Side-chain replacements in an antibody Fv against a Faecalicoccus pleomorphus DUF3791 domain-containing protein

Target sequence: MKPMDEITFIVLCIQRLALYLEISQEEVYTRFNAKKIIENFILPCFSVLKTQSWLIVQNELVALMQN

Starting Fv: VH: QITLKESGPTLVKPTQTLTLTCTFSGFSSSAEFGRVSWIRQPPGKALEWLASINVLDSKKNNPSLKSRLTVTKDTSKNQVVLTMTNMDPVDTATYYCARPDIRNYGTKAFKVWGQGTLVTVSS VL: DIQMTQSPSSLSTSVGDRVTITCRASQGISNALAWYQQKPGKAPKLLIYAASNLQSGVASRFSGSGSGTDFTFTISSLQPEDVATYFCQQSYSTPRTFGQGTKLEIK

In silico complex, binder last:
């Protein structure tokens, strides 16, 4: 099992959310930046988030983007 | 498991506005509310995709119908609403709401369908 | 718009026979292709997604293959309950578009 680094995890989050939301990766990044999701959620919680199923991570990220 | 049910009038007169409602049940998070398409099927003909709304309220309309269509979500009622203006007899069809599987983010195939509602446009 | 052309438009064959239906996209759609079964008066049922992936709960006699523009749907051994209309759908771009369908009957 290879440990995933933070940058790779952020890229995967953006790619998968773009597919799920049916918007561009650039728009996902813009929405992440508007809510400071990378610096206030993904990076601080990385050790926990990397162990979660994608559905859990997806629903948390979408909830942050919705509010 | 998410389920969908269409509701609305079965008979509409030409030029009137059709309003159809797709009611969601069985979702476990507001993050799952959306990714719904409206699709219609005229009797004996191919399915036609009409419009969609995603979880973040971003909308897409079929360009051939785009000025006639409005799609909205009502989170308090777990509903997605289609409004279609200036109805004509050629718009007679069974109208479905449908969505992809929540767990398969990479596919846009429609796993979950409502039962459909026949809308007849006639004088 | 991406046009989806199905062949044949109808097919009559016997229980146990192999059934093959084709679908061609007017431009490349990678593997963004689904197959549905629809019985009269019912909503479509998803059988195959991403060209070749069997949807959970779907019988293993159904399969799909292809990529790009040319796709094939196969029933390895036709059963009586498979009488239905079958159609493909591309999800590569909007508007999403559907094939006109293949009506499958038992002789």
């Amino acid at each position: 099992m290879k440990p995933m680094d933070e940058i790779t995890f952020i890229v995967l989050c953006i790619q998968r959310l773009a597919l799920y939301l049916e918007i561009s990766q650039e728009e996902v990044y813009t929405r992440f930046n508007a809510k400071k999701i990378i610096e206030n959620f993904i990076l601080p919680c990385f050790s926990v988030l990397k162990t979660q199923s994608w559905l859990i991570v997806q629903n948390e990220l979408v909830a942050l983007m919705q509010n | 498991q998410i389920t969908l049910k269409e509701s609305g009038p079965t008979l509409v007169k030409p030029t009137q506005t059709l309003t159809l409602t797709c009611t969601f049940s069985g979702f476990s998070s507001s993050a799952e509310f959306g990714r719904v398409s409206w699709i219609r099927q005229p009797p004996g003909k191919a399915l036609e995709w009409l419009a969609s709304i995603n979880v973040l309220d971003s909308k897409k309309n079929n360009p051939s119908l785009k000025s006639r269509l409005t799609v909205t979500k009502d989170t308090s009622k777990n509903q997605v609403v289609l409004t279609m203006t200036n109805m004509d007899p050629v718009d007679t069809a069974t109208y479905y709401c449908a969505r992809p599987d929540i767990r398969n983010y990479g596919t846009k195939a429609f796993k979950v369908w409502g039962q459909g509602t026949l809308v007849t446009v006639s004088s | 718009d991406i046009q989806m052309t199905q062949s044949p438009s109808s097919l009559s064959t016997s229980v146990g026979d192999r059934v093959t239906i084709t679908c061609r996209a007017s431009q490349g759609i990678s593997n963004a292709l689904a197959w549905y079964q629809q019985k009269p008066g019912k909503a479509p049922k998803l059988l195959i997604y991403a060209a070749s992936n069997l949807q959970s709960g779907v019988a293993s006699r159904f399969s799909g293959s292809g990529s790009g523009t040319d796709f094939t749907f196969t029933i390895s051994s036709l059963q009586p309950e498979d009488v239905a209309t079958y159609f493909c759908q591309q999800s590569y771009s909007t508007p999403r578009t559907f094939g006109q369908g293949t009506k499958l009957e038992i002789k």

The site on this DUF3791 protein is mostly helical. One stretch supplies Arg16, Leu19, Tyr20, Leu21 and the loop residue Glu22, and the rest comes mainly from Arg31 and the residues from Trp54 to Gln66. The starting Fv meets it with all three heavy-chain CDRs and light-chain Arg96. Numbering is sequential along each chain and follows no antibody scheme.

All structures and effects on binding here are computed, not measured. Each round makes one replacement in the reference, meaning the best design so far.

1. With heavy-chain Y105V, the Fv is predicted to grip the target about the same. In CDR-H3, Tyr105 hydrogen-bonds to target Arg16 and lies against Arg16, Leu19, Tyr20 and Trp54. Valine keeps only Leu19 and Tyr20, while heavy-chain Ser29 picks up target Asn59. The ring's extra reach appears dispensable here, and the reference stays.

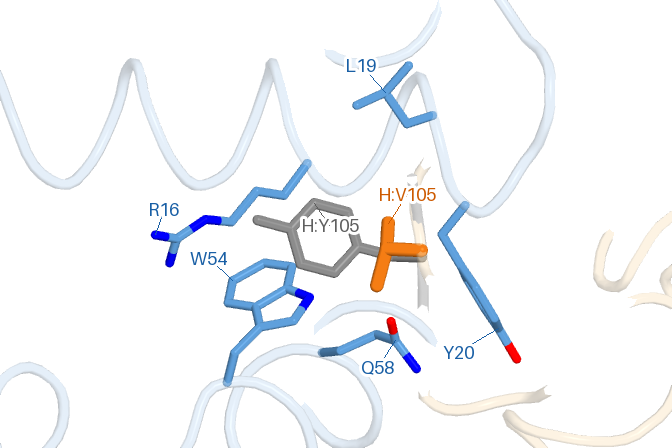
Heavy-chain Y105V beside target Arg16, Leu19, Tyr20 and Trp54, with the old side chain gray, the new one orange and target residues blue. These views use one predicted model apiece and draw its polar contacts as dashes; some don't hold up in repeat predictions, and the text doesn't count them.

2. The heavy-chain A31Q change seems to hurt predicted binding. Ala31, in CDR-H1, rests on target Asn59 and Val62 while its backbone hydrogen-bonds to Tyr20. The glutamine variant cannot be placed reliably, possibly because the longer side chain lacks room. Alanine stays.

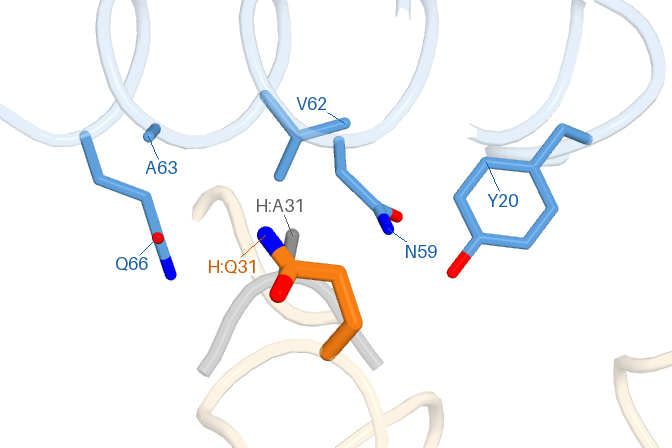
Heavy-chain A31Q with target Tyr20, Asn59 and Val62.

3. Heavy-chain I102R leaves the Fv a stronger predicted binder and becomes the reference. In CDR-H3, Ile102 leans on target Tyr20, whereas arginine only grazes Leu55. Heavy-chain Arg35 also loses its salt bridge to target Glu22, and heavy-chain Tyr105 comes off target Leu19 and Tyr20. These contacts do not explain the gain.

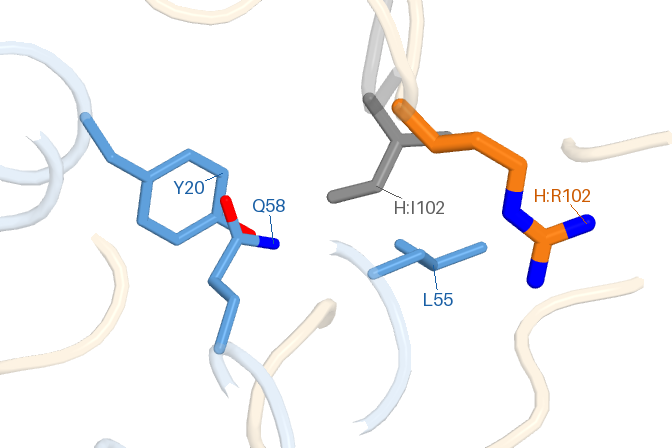
Heavy-chain I102R with target Tyr20, Leu55 and Gln58.

4. With heavy-chain R35Y, the modelled grip is about the same, so the reference holds. Both residues at this CDR-H1 position touch target Tyr20 and hydrogen-bond to its backbone, and tyrosine adds a bond to Glu22. Elsewhere, heavy-chain Arg102 and Lys108 gain contacts, but heavy-chain Ala31 and Val55 lose theirs with target Tyr20. The gains and losses may cancel.

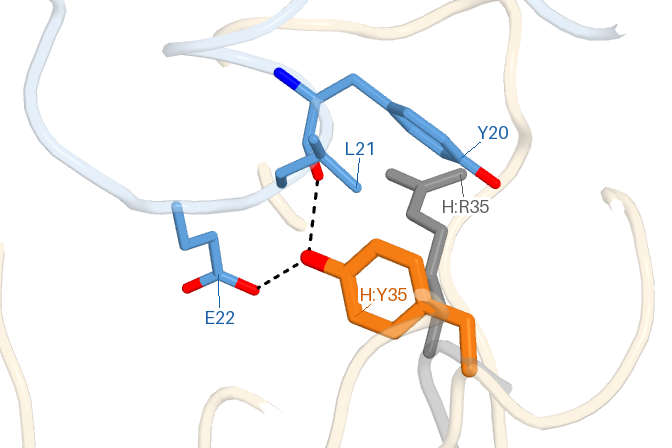
Heavy-chain R35Y with target Tyr20, Leu21 and Glu22.

5. The heavy-chain V55Y change seems to hurt predicted binding badly and is dropped. Val55, in CDR-H2, sits against target Tyr20 and Val62, with its backbone bonded to Gln66. The tyrosine variant yields no trustworthy arrangement of the complex. A large ring probably cannot fit where the compact valine does.

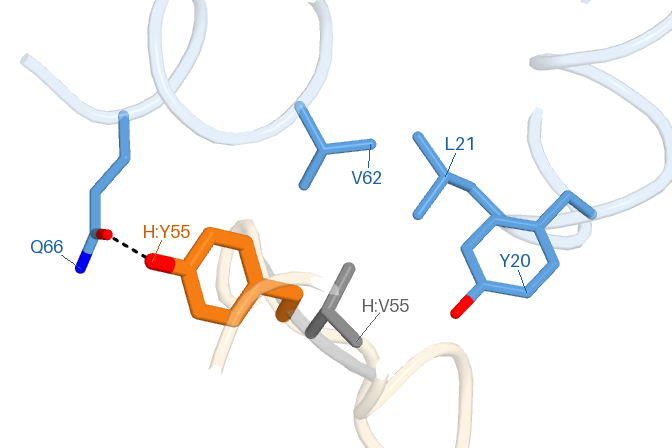
Heavy-chain V55Y with target Tyr20, Leu21, Val62 and Gln66.

6. Heavy-chain L56G leaves the Fv a far weaker predicted binder. Leu56, also in CDR-H2, nestles among target Leu21, Arg31, Met65 and Gln66. With glycine, the binding geometry is uncertain. Removing the side chain likely costs hydrophobic burial and may loosen the loop, and leucine stays.

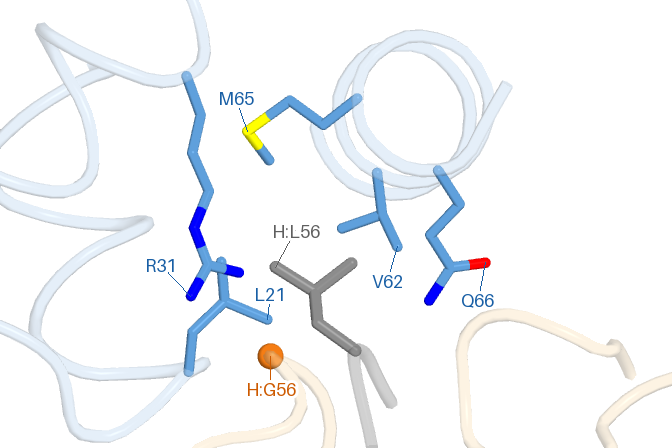
Heavy-chain L56G with target Leu21, Arg31, Met65 and Gln66.

7. With heavy-chain R35I, the Fv is predicted to grip far better, and this becomes the reference. Arginine's contacts with target Tyr20 give way to isoleucine lying against Glu22. The backbones of heavy-chain Glu32 and Gly34 now hydrogen-bond to target Tyr20. Heavy-chain Ser30 and Val55 lose their backbone bonds to target Gln66, and that valine shifts its packing from Tyr20 to Gln66. A side chain more compact than arginine or tyrosine may let CDR-H1 seat better.

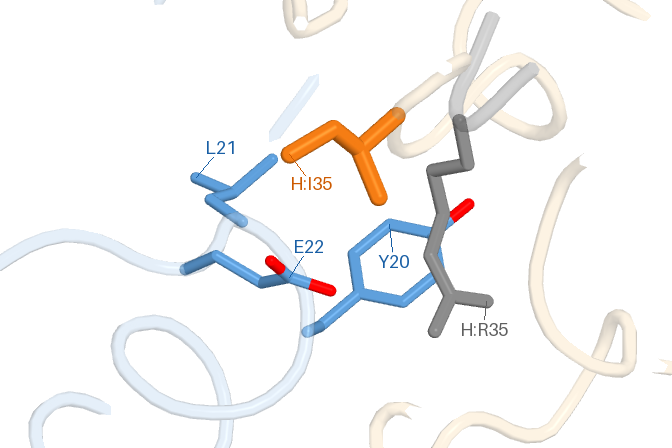
Heavy-chain R35I with target Tyr20, Leu21 and Glu22.

8. The heavy-chain R102K change seems to do next to nothing to computed binding. Arg102 has no persistent target contact in this reference, and lysine only brushes target Tyr20, Leu55 and Gln58. That fits an exchange of similar long, positive side chains at the edge of the interface. Arginine stays.

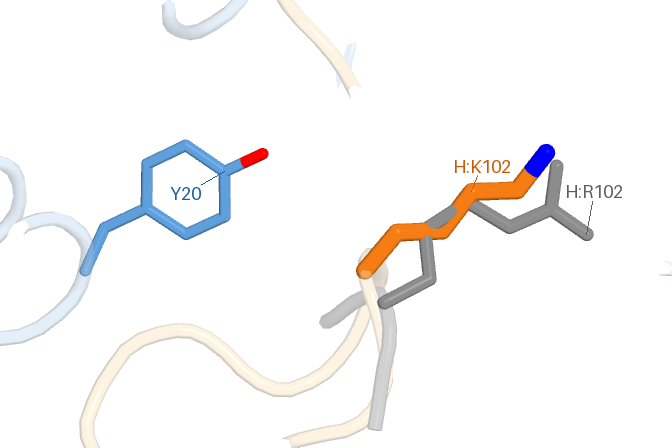
Heavy-chain R102K with target Tyr20.

9. Heavy-chain K60A leaves the Fv a roughly equal binder by prediction. Lys60, in CDR-H2, hydrogen-bonds to the backbone of target Glu22. Alanine loses that contact, while heavy-chain Ser58 gains a bond to target Arg31. Either the new bond compensates or the old one is worth little. The reference keeps lysine.

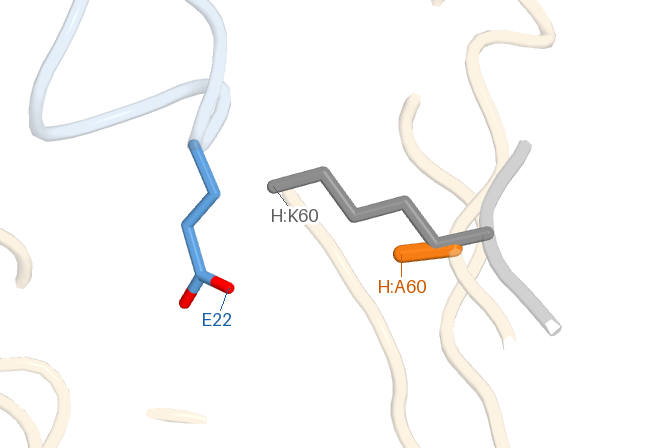
Heavy-chain K60A with target Glu22.

10. With heavy-chain G106Y, the Fv is expected to grip better, and the replacement is carried forward. Gly106, in CDR-H3, hardly reaches target Leu19, whereas tyrosine packs against it. Covering a hydrophobic side chain with an aromatic ring is a plausible source of the gain.

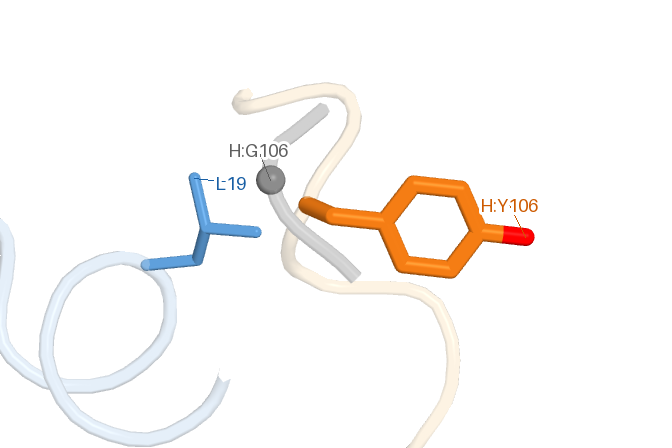
Heavy-chain G106Y with target Leu19.

11. The heavy-chain R99S change seems to hurt modelled binding severely and is not kept. Neither residue holds a lasting target contact from this position at the base of CDR-H3. However, heavy-chain Ser30 loses its hydrogen bond to target Gln66, and heavy-chain Tyr105 its packing against target Gln58. The effect looks indirect, with arginine perhaps supporting the shape of the binding loops.

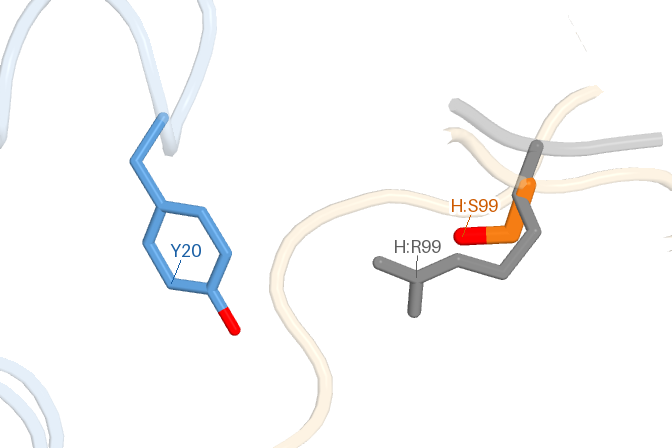
Heavy-chain R99S with target Tyr20.

12. Heavy-chain S29Q leaves the Fv about as good a binder in the computation. Ser29, in CDR-H1, makes no consistent contact, and the longer glutamine reaches target Asn59. Touching this polar residue apparently adds little, and the reference is unchanged.

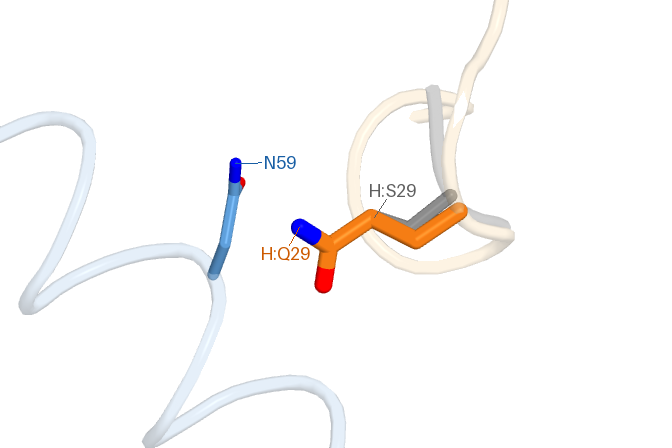
Heavy-chain S29Q with target Asn59.

13. With heavy-chain I35R, which restores the starting residue, the predicted grip is far worse. Arginine lies against target Glu22 as isoleucine does and even adds a salt bridge, but heavy-chain Asn54 loses its packing against target Leu21. The charge pair may not repay the cost of accommodating and desolvating a long side chain. Isoleucine stays, in agreement with round 7.

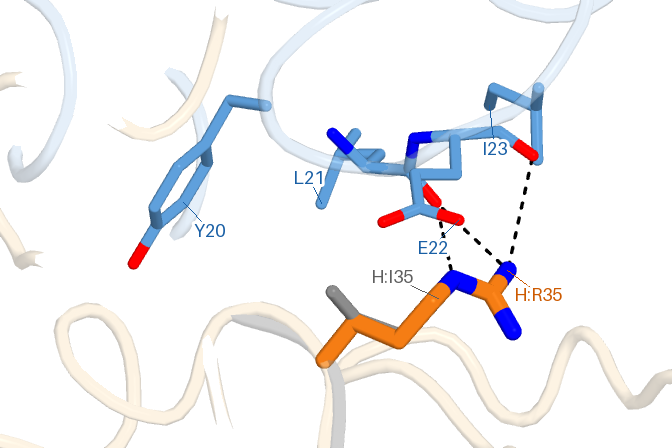
Heavy-chain I35R with target Tyr20, Leu21, Glu22 and Ile23.

14. The light-chain R96S change seems to hurt predicted affinity. Arg96, in CDR-L3, forms a salt bridge with target Glu22, and serine offers no stable contact in its place. This arginine appears better placed to pair with the glutamate than one at heavy-chain position 35, and it is retained.

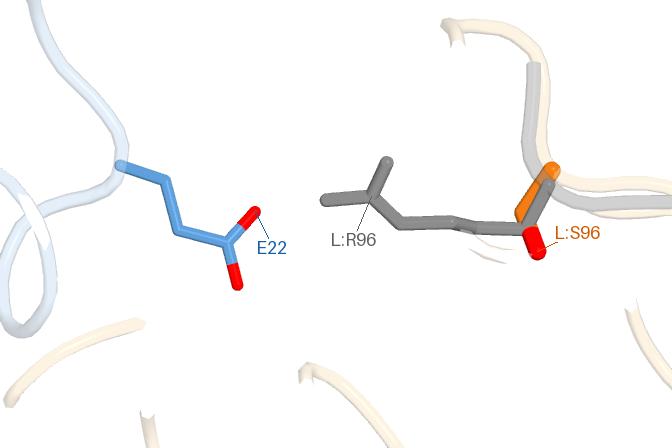
Light-chain R96S with target Glu22.

15. Heavy-chain L56V leaves the Fv a much weaker binder in the model and is dropped. Valine keeps target Arg31 and Met65 and adds a backbone hydrogen bond to Arg31, but loses leucine's contacts with Leu21 and Gln66. Heavy-chain Ser30 also loses its bond to target Gln66, and heavy-chain Tyr105 its packing against target Gln58. Although hydrophobic, valine is probably too short to span this patch.

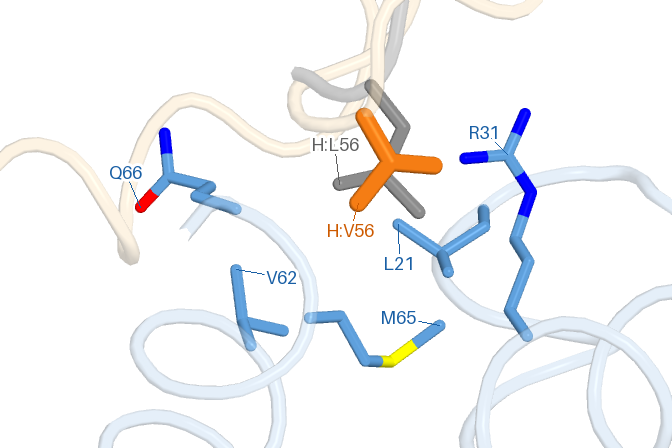
Heavy-chain L56V with target Leu21, Arg31, Met65 and Gln66.

16. With heavy-chain R102M, the computed grip is about the same, and arginine stays. Arginine skims target Leu55, while methionine skims Tyr20. Since neutral methionine does as well, positive charge is unlikely to explain round 3. The position may simply prefer a flexible side chain to beta-branched isoleucine.

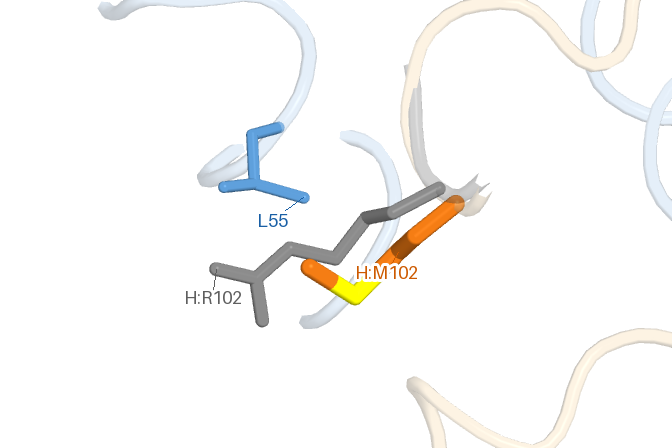
Heavy-chain R102M with target Leu55.

17. The heavy-chain L56Y change seems to hurt predicted binding greatly, so leucine remains. Tyrosine keeps the contacts with target Leu21, Arg31, Met65 and Gln66 and adds a hydrogen bond to the Val62 backbone. Next door, however, heavy-chain Val55 comes away from target Val62 and Gln66. The larger ring may make room for itself at its neighbor's expense.

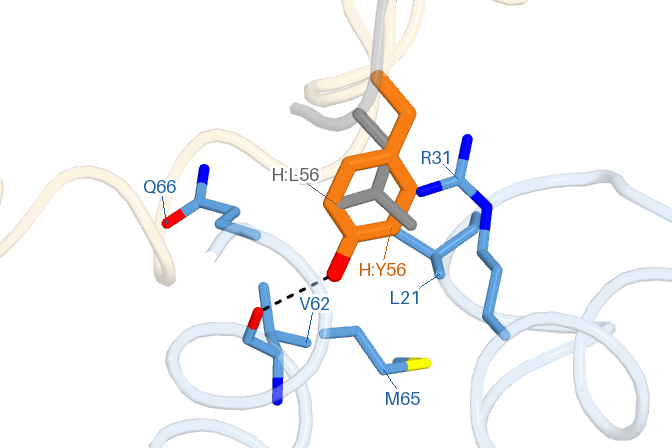
Heavy-chain L56Y with target Leu21, Arg31, Val62, Met65 and Gln66.

The best design overall is the reference from round 10, heavy-chain R35I+I102R+G106Y. It is predicted to bind far better than the start, and its interface is modelled with confidence.

Final Fv: VH: QITLKESGPTLVKPTQTLTLTCTFSGFSSSAEFGIVSWIRQPPGKALEWLASINVLDSKKNNPSLKSRLTVTKDTSKNQVVLTMTNMDPVDTATYYCARPDRRNYYTKAFKVWGQGTLVTVSS VL: DIQMTQSPSSLSTSVGDRVTITCRASQGISNALAWYQQKPGKAPKLLIYAASNLQSGVASRFSGSGSGTDFTFTISSLQPEDVATYFCQQSYSTPRTFGQGTKLEIK

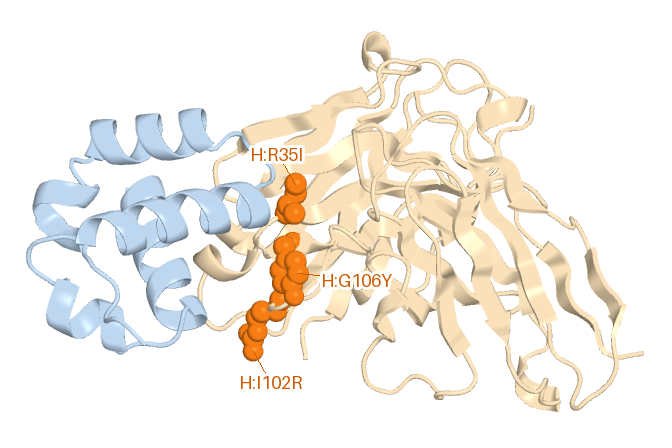
The whole final complex, with the target pale blue, the binder pale orange and the side chains that differ from the start as orange spheres.

Against this target, the predictions favor closely fitted side chains in CDR-H1 and CDR-H2. Heavy-chain Leu56 suits the patch formed by target Leu21, Arg31, Met65 and Gln66, where glycine, valine and tyrosine all fare far worse. Beside target Val62, heavy-chain Ala31 and Val55 do better than the larger residues tried. Heavy-chain position 35 favors a compact, hydrophobic isoleucine, with the nearby loop backbone hydrogen-bonding to target Tyr20.

Around that core, the predictions favor a tyrosine ring at heavy-chain position 106 against target Leu19, and light-chain Arg96 as the charged partner for target Glu22. Heavy-chain position 102 accepts long, flexible arginine, lysine or methionine, and positions 29, 60 and 105 on that chain each tolerate the one replacement tried. The predictions argue against adding bulk at heavy-chain positions 31 and 55, resizing Leu56, putting arginine at 35 for the sake of a salt bridge, or trimming heavy-chain Arg99 just because it makes no lasting contact with the target.